# Fitting a minibinder to a bacterial DUF2769 protein

The binder covered a largely helical face of a bacterial DUF2769 domain-containing protein. Lysine and arginine lay toward one side of this surface and a run of acidic residues toward the other, with a tryptophan and several smaller nonpolar side chains among them. The binder was a 65-residue miniprotein with two helices joined by a loop.

Target sequence: MNQTTDVKVPFTRPNAKKCICWKCPVQADSECIEKNAEKMGEVMTTNFFEPDIIPGLYCSSGVAFCKDIDTSRPCICPECPVFIEYGLEKCHPTHHYCKNGRAICPF

Starting binder: NPPPTYRDLERVRRLIRLSYYHIMFILSIPEDFMSEEFYRLLSKRIQEHFELLAEFRRIRRELNQ

Computed backbone of the complex, before any changes:
């Protein structure tokens, strides 16, 4: 009998507002992330709320689309309001969602 | 301990741009603008933005020595 849930963190604008990936050292040197963030900041119609563009919420969407991030750097997800609110310390993985994929939580 | 490099300056510049775009994203979503939670979040992000600006100026000064 399956007791695990699939996706714990909904991919929503309120969660994206609370996300702190924008200040994460992992993304700080990525030109791909900077370009996508610029697109997000320039969207007048708010139609560009997609995992491939939003530079965050990888705990919801999975591995980052941008490949020029530096995953050897420290992850700050344990300090994130989304991480805390959804209790992700009890899930897998517990860091570097941008590399390891979305949070999968038992029951 | 080691002095900053131009790579460090560029990293902080990118963080400043990311911080700016995230603040614009927060402001672009028509939600509860008047909530105390919203203002606390926005205030924190703006404070962090100014800390990045201060760090940028500090690194620039050290590189000009």
């Amino acid at each position: 009998m399956n007791q695990t849930t699939d996706v714990k963190v909904p991919f929503t604008r309120p969660n994206a507002k609370k996300c702190i990936c924008w200040k994460c050292p992992v993304q700080a040197d990525s030109e791909c992330i900077e370009k996508n963030a610029e697109k997000m900041g320039e969207v007048m119609t708010t139609n560009f709320f997609e995992p491939d563009i939003i530079p965050g919420l990888y705990c919801s969407s999975g591995v980052a689309f941008c490949k020029d991030i530096d995953t050897s750097r420290p992850c700050i997800c344990p300090e994130c309001p989304v991480f805390i609110e959804y209790g992700l310390e009890k899930c897998h993985p517990t860091h570097h969602y941008c590399k390891n994929g979305r949070a999968i939580c038992p029951f | 301990n080691p002095p900053p490099t131009y790579r460090d300056l560029e990293r902080v510049r990118r963080l400043i741009r990311l911080s700016y775009y995230h603040i614009m994203f927060i402001l672009s979503i028509p939600e509860d603008f008047m909530s105390e939670e919203f203002y606390r979040l926005l205030s924190k992000r703006i404070q962090e933005h100014f800390e990045l600006l201060a760090e940028f100026r500090r690194i620039r000064r050290e590189l000009n020595q």

All structures and outcomes here were computed, and none was confirmed by experiment. Each trial made several swaps in the best design so far, called the incumbent. Swaps always refer to binder positions.

## Trial 1

The S28→Q/L42→A variant was predicted to associate with the target more readily than the starting design. Binder S28, on the first helix, had made no lasting contact. The longer glutamine hydrogen-bonded to the backbone of target M40 and G41 and rested against target V43, while the backbone of binder I26 gained a hydrogen bond to target K17.

Position 42, on the second helix, had no steady contact before or after. Glutamine's reach was therefore the likelier source of the gain, although neither swap was tested alone. Both were kept in the new incumbent.

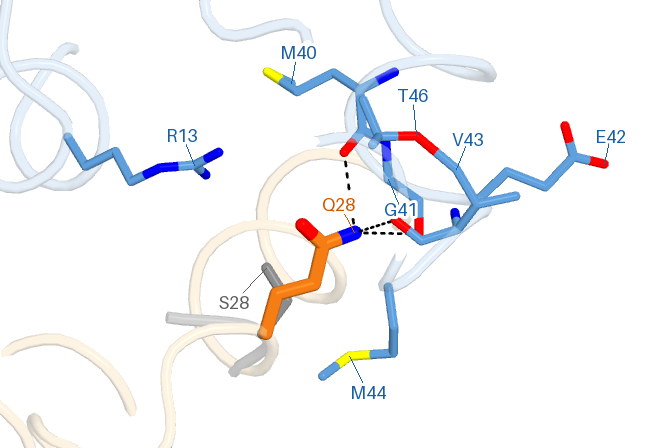
S28→Q near target M40, G41 and V43, with the old side chain in gray, the new one in orange and target residues in blue. Each close-up shows one of several predicted models, with close polar atoms joined by dashes; some don't hold up in repeat predictions, and the text doesn't count them.

## Trial 2

Once R14→I/E48→D/L52→I was made, the binder was expected to grip the target far more loosely than the incumbent did. Binder R14 had hydrogen-bonded to the backbone of target A28 and formed a salt bridge with target E34, neither of which an isoleucine side chain can do. Binder E48 had lain against target W22 and paired with K23; aspartate kept the charge but shortened the reach. Binder L52 had only grazed W22. The variant had no reliable bound structure, so these losses could only be inferred.

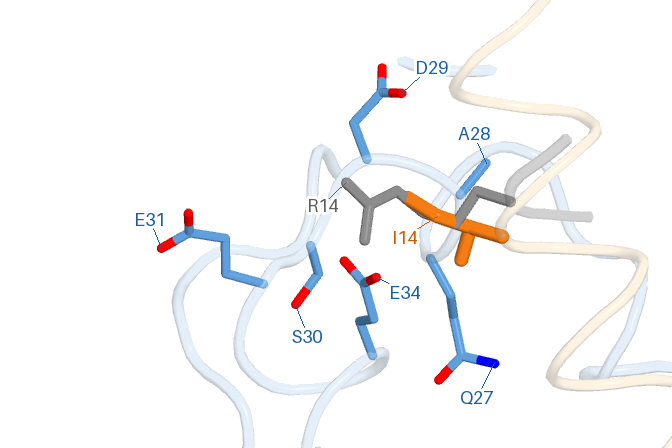
R14→I beside target A28, D29 and E34.

## Trial 3

With M24→N/F25→Y in place, the binder appeared in the prediction to underperform the incumbent badly. Binder M24 had touched target G41, and binder F25 had sat among target A16, K17, M40 and F49. Tyrosine's hydroxyl may have been hard to accommodate in that mostly nonpolar pocket, but no dependable complex emerged to separate its effect from the asparagine's.

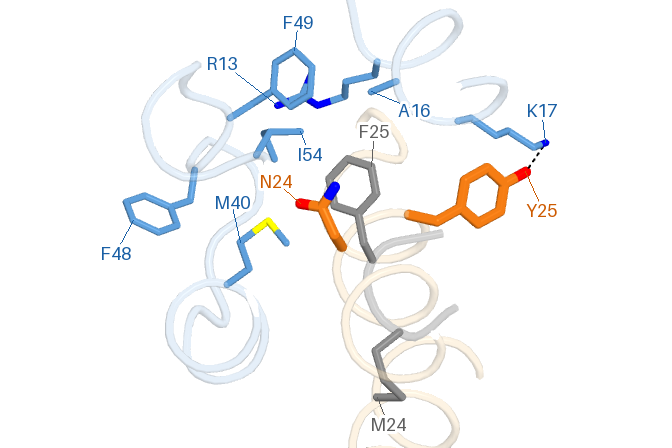
M24→N/F25→Y with target A16, K17, M40 and F49.

## Trial 4

Relative to the incumbent, R11→I/E48→M was predicted to bind much worse. Binder R11 had rested on target A28, next to the acidic D29. Methionine at binder position 48 could in principle still cover target W22, but could not form a salt bridge with K23. Both swaps removed a charge, and the variant could not be placed on the target with confidence.

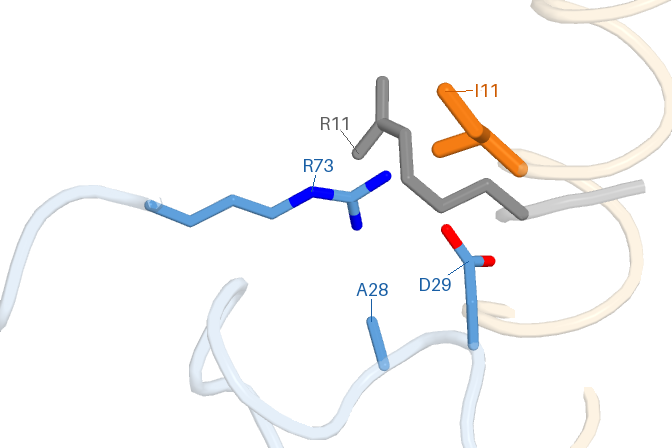
R11→I near target A28, D29 and R73, with the variant laid onto the earlier design's pose.

## Trial 5

L15→S/F25→L made the design a poorer predicted binder than the incumbent. Binder L15 had leaned on target K23 and A28, whereas serine merely brushed A28. Leucine at position 25 retained target A16 but lost K17, M40 and F49, suggesting that it was too small to stand in for the ring.

The hydrogen bonds gained in trial 1 also disappeared. New contacts from binder L18, Y21 and H22 evidently did not compensate.

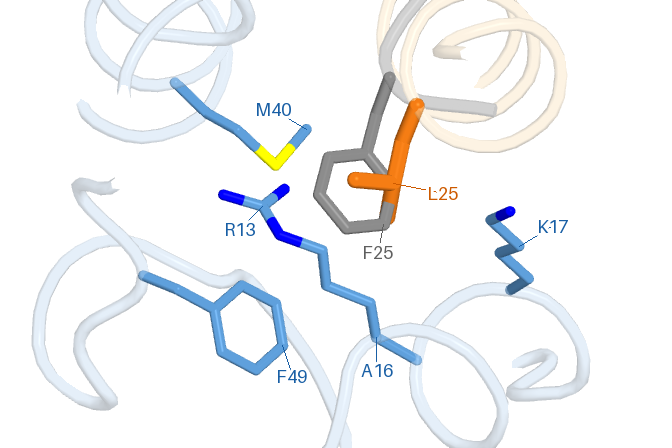
F25→L among target A16, K17, M40 and F49.

## Trial 6

The R17→Q/F25→M variant was modelled as associating far less readily than the incumbent, with no trustworthy binding arrangement. Glutamine removed the charge with which binder R17 had paired with target E34. Methionine kept position 25 nonpolar but lacked phenylalanine's flat, rigid face. Either swap could have accounted for the decline.

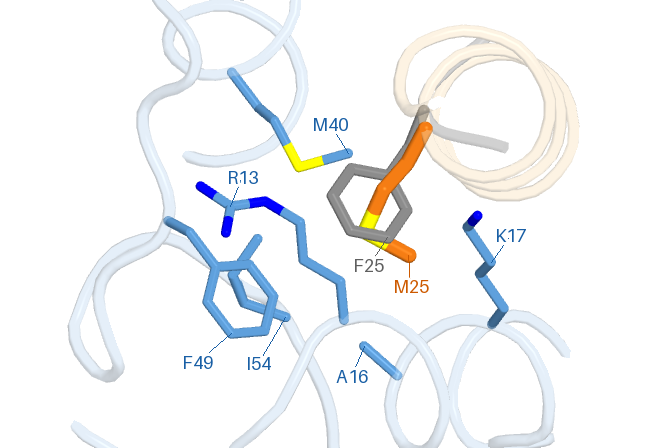
F25→M with target A16, K17, M40 and F49.

## Trial 7

After L18→F/E48→L, the predicted grip on the target was much looser than the incumbent's. Binder L18 had nestled against target I33, where a phenyl ring may have been too bulky. Leucine at position 48 gave up the salt bridge to target K23. Without a convincing complex, the two explanations could not be distinguished.

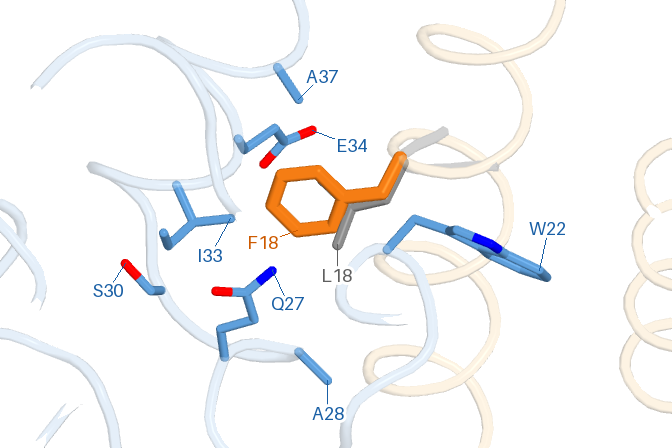
L18→F near target W22, I33 and A37, with the variant superimposed on the earlier design's pose.

## Trial 8

Carrying R14→H/H22→I/L41→Y, the binder was computed to fall far short of the incumbent. Histidine, shorter than arginine and usually neutral, was probably a poor partner for target E34. Binder H22 had lain against target K17 and W22, and binder L41, on the second helix, against target K17 and K18. All three swaps reshaped interface side chains, and the variant's position on the target was left uncertain.

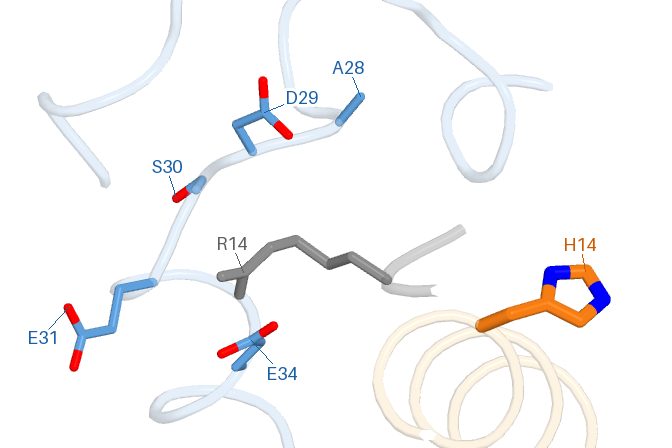
R14→H beside target A28, D29 and E34.

## Trial 9

By prediction, R17→V/Y21→R/D32→E bound much worse than the incumbent. Valine at binder position 17 lost the salt bridge to target E34 and scarcely reached it. Arginine at position 21 still lay along target A37 and E38, as tyrosine had, but formed no salt bridge there. In the binder's loop, D32 had paired with target K17, while the longer glutamate found no steady partner.

Binder Q28 also lost its hydrogen bond to target M40, although binder L18 gained contact with target W22. The broken charge pairs offered the simplest explanation.

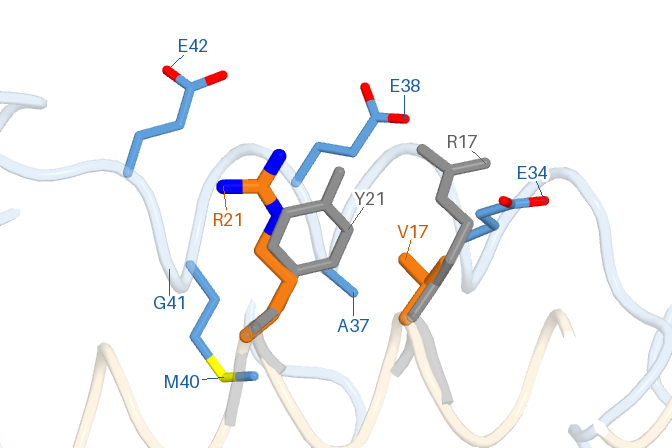
R17→V/Y21→R facing target E34, A37 and E38.

## Trial 10

H22→L/L41→M yielded a far poorer predicted binder than the incumbent, with no credible docked structure. Both original side chains had touched target K17. Methionine was a mild substitute for leucine, whereas leucine removed both the ring and the hydrogen-bonding capacity of binder H22. Together with trial 8, this hinted that an aliphatic residue did not suit the site beside target W22, though position 41 changed both times.

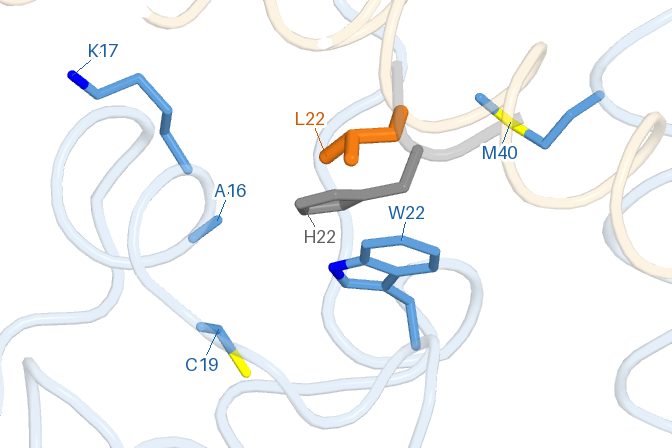
H22→L near target A16, K17 and W22.

## Trial 11

The R11→K/I29→V variant was predicted to associate about as readily as the incumbent. Lysine preserved the positive charge and grazed target D29 instead of resting on A28. Valine, in the binder's loop, only skimmed target R13 and K17, where isoleucine had sat against R13. Binder L52 moved into closer contact with target W22. These conservative swaps seemed tolerated, but the incumbent stayed.

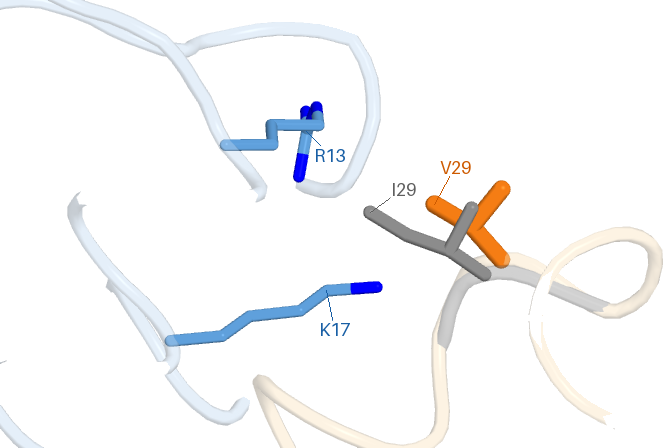
I29→V beside target R13 and K17.

## Trial 12

Once R17→Q/S19→A/L41→Y was made, the binder was expected to hold the target far more weakly than the incumbent did. Binder R17 again lost the charge that paired with target E34. Alanine trimmed binder S19, which had touched target W22, and tyrosine added bulk beside target K17 and K18. No reliable complex was available to apportion the damage.

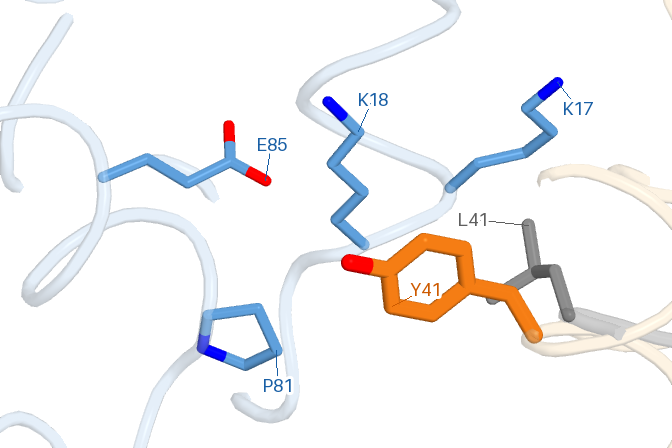
L41→Y near target K17 and K18.

## Trial 13

With R11→E/Y21→I/E48→F in place, the binder was predicted to lag far behind the incumbent and had no well-defined placement. Glutamate put a negative charge near target D29, where repulsion was plausible. Isoleucine removed the ring that had covered target A37 and E38, and phenylalanine could not pair with target K23. Every replacement of binder E48 had now accompanied a large decline, though always alongside other swaps.

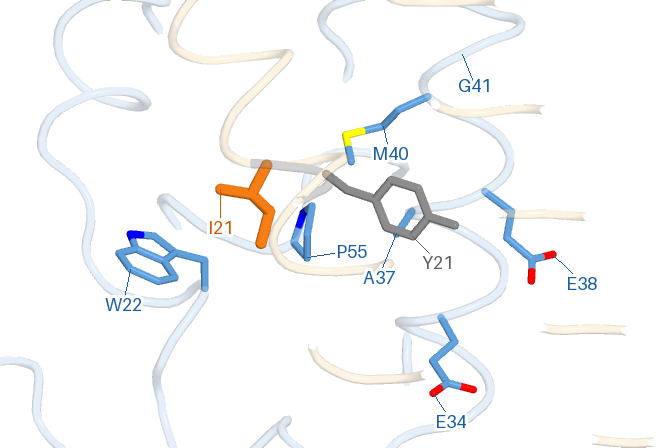
Y21→I facing target A37, E38 and G41.

## Trial 14

Compared with the incumbent, R7→Q/L18→I/M24→R was predicted to bind better. Binder L18 had touched target I33, whereas isoleucine met target W22, E34 and A37. Branching closer to the backbone perhaps fitted this space without the bulk of the phenylalanine in trial 7. Binder R24 kept methionine's contact with target G41 and added a hydrogen bond to its backbone.

Position 7 had no steady contact in either design. Binder R17 gained a salt bridge to target E38 and binder Y21 reached target G41, while binder H22 lost touch with target K17. The credit could not be divided, and all three swaps were carried forward.

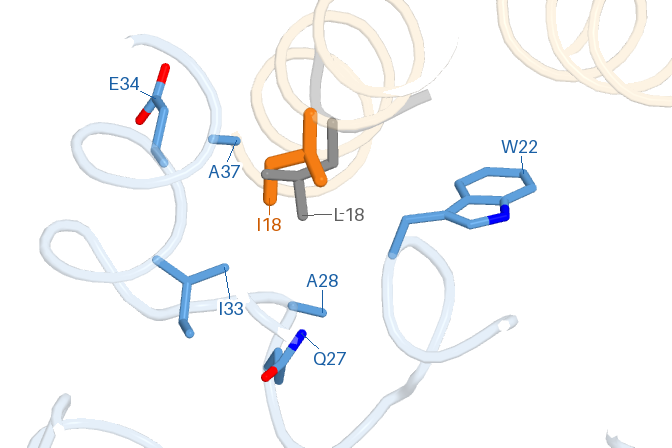
L18→I among target W22, I33, E34 and A37.

## Trial 15

I29→T/R60→K left the design about equal to the incumbent as a predicted binder. Threonine exchanged isoleucine's contact with target R13 for a hydrogen bond to target K17, and position 60 remained out of steady contact. Binder R14 reached target S30 and binder H22 regained target K17, but binder Q28 lost its bond to target M40. The gains and losses apparently cancelled, and neither swap was kept.

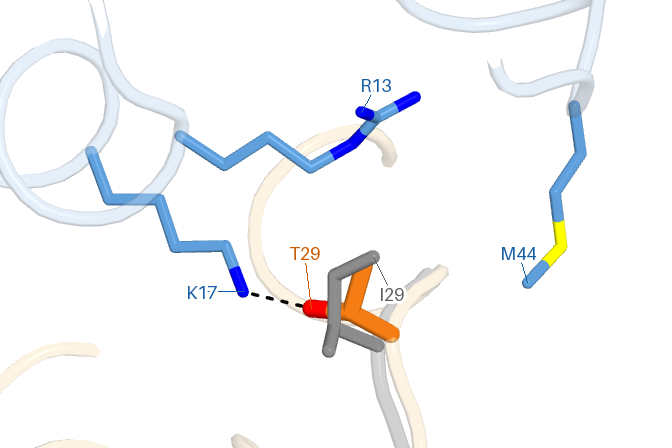
I29→T beside target R13 and K17.

## Trial 16

The F33→Q/L52→V variant was computed to associate more readily than the incumbent. Binder position 33, in the loop, had no lasting target contact with either side chain, and valine at position 52 grazed target W22 just as leucine had. Binder R14 gained contact with target S30, but the contacts did little to explain the improvement. Both swaps entered the incumbent.

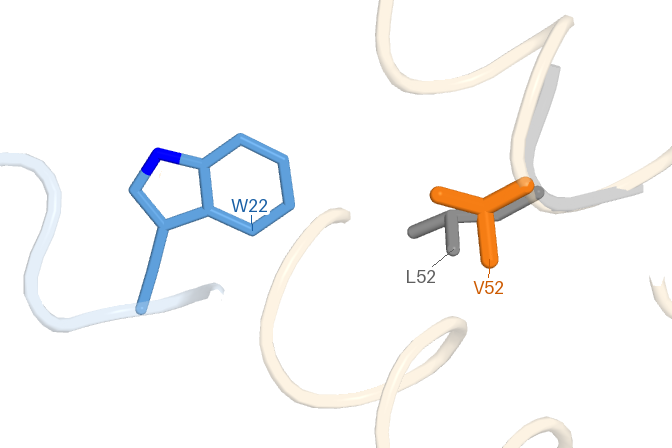
L52→V near target W22.

## Trial 17

After Y21→L/F25→Y/Q28→S, the modelled grip was far looser than the incumbent's, and no convincing complex formed. Leucine replaced the ring spanning target A37, E38 and G41, and tyrosine again added a hydroxyl to the pocket by target M40 and F49. Serine was probably too short to retain binder Q28's hydrogen bonds to target R13, M40 and G41. One continuous stretch of the interface had been disturbed in three places.

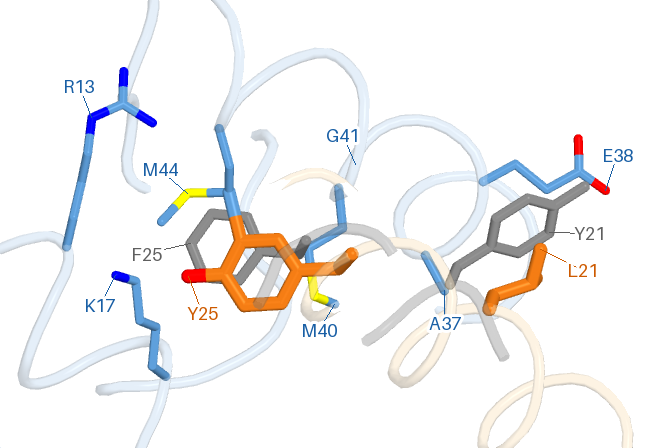
Y21→L/F25→Y with target K17, A37, E38 and M40.

## Trial 18

With I29→T/R40→Q in place, the binder appeared in the prediction to match the incumbent. Threonine again left target R13, hydrogen-bonding to K17 and lying against it, while binder position 40 made no steady contact before or after. Binder I26 lost its backbone bond to target K17, and binder Q28 its bond to target R13. The new hydrogen bond seemed to be a trade, so the incumbent stood.

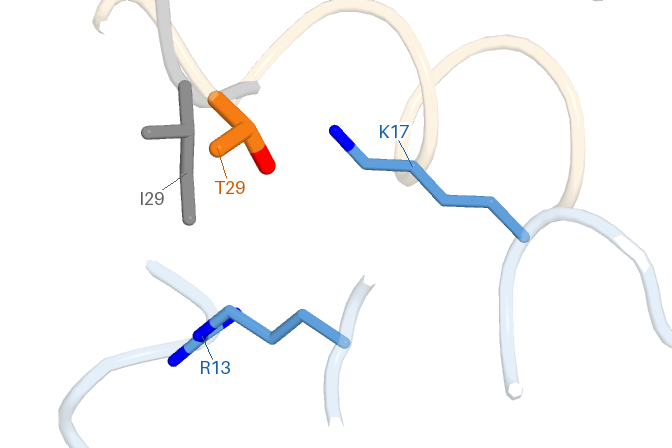
I29→T with target R13 and K17.

## The resulting design

The best design was the one from trial 16, carrying R7→Q/L18→I/M24→R/S28→Q/F33→Q/L42→A/L52→V. It was predicted to bind far better than the start, with a confidently modelled interface.

Final binder: NPPPTYQDLERVRRLIRISYYHIRFILQIPEDQMSEEFYRLASKRIQEHFEVLAEFRRIRRELNQ

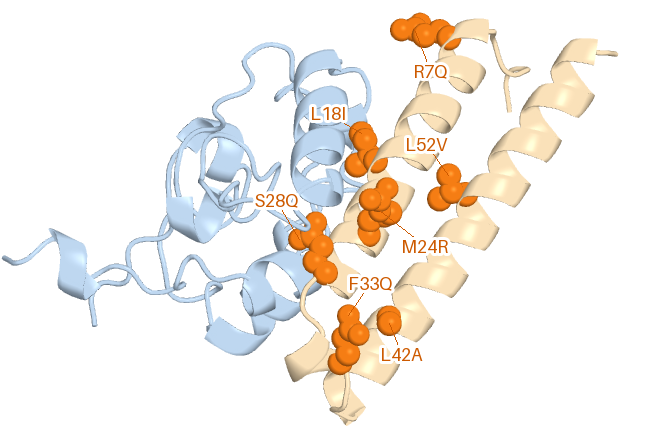
The whole final complex, with the target in pale blue, the binder in pale orange and the side chains that differ from the start as orange spheres.

## What the target wants

The predictions favored a first helix with a nonpolar and aromatic center: binder F25 in the pocket of target A16, K17, M40 and F49, binder Y21 across target A37 to G41, and binder I18 and H22 against target W22. Binder L15 and L41 added nonpolar cover over target K23 and over K17 and K18, respectively. Long polar side chains suited the edge, where binder Q28 bonded to the target backbone at M40 and G41, and binder R24 ended up paired with target E42.

They also favored complementary charges: arginines at binder positions 13, 14 and 17 facing target E34 and E38, a positive residue at 11 near target D29, and binder D32 and E48 opposite target K17 and K23. Binder position 29 accepted isoleucine, valine or threonine.

Because swaps came in groups, the cautions apply to combinations rather than to isolated residues. The predictions argued against removing those charges, changing the length of the two acidic side chains, replacing the rings at binder positions 21, 22 and 25, or adding aromatic bulk at 18 or 41.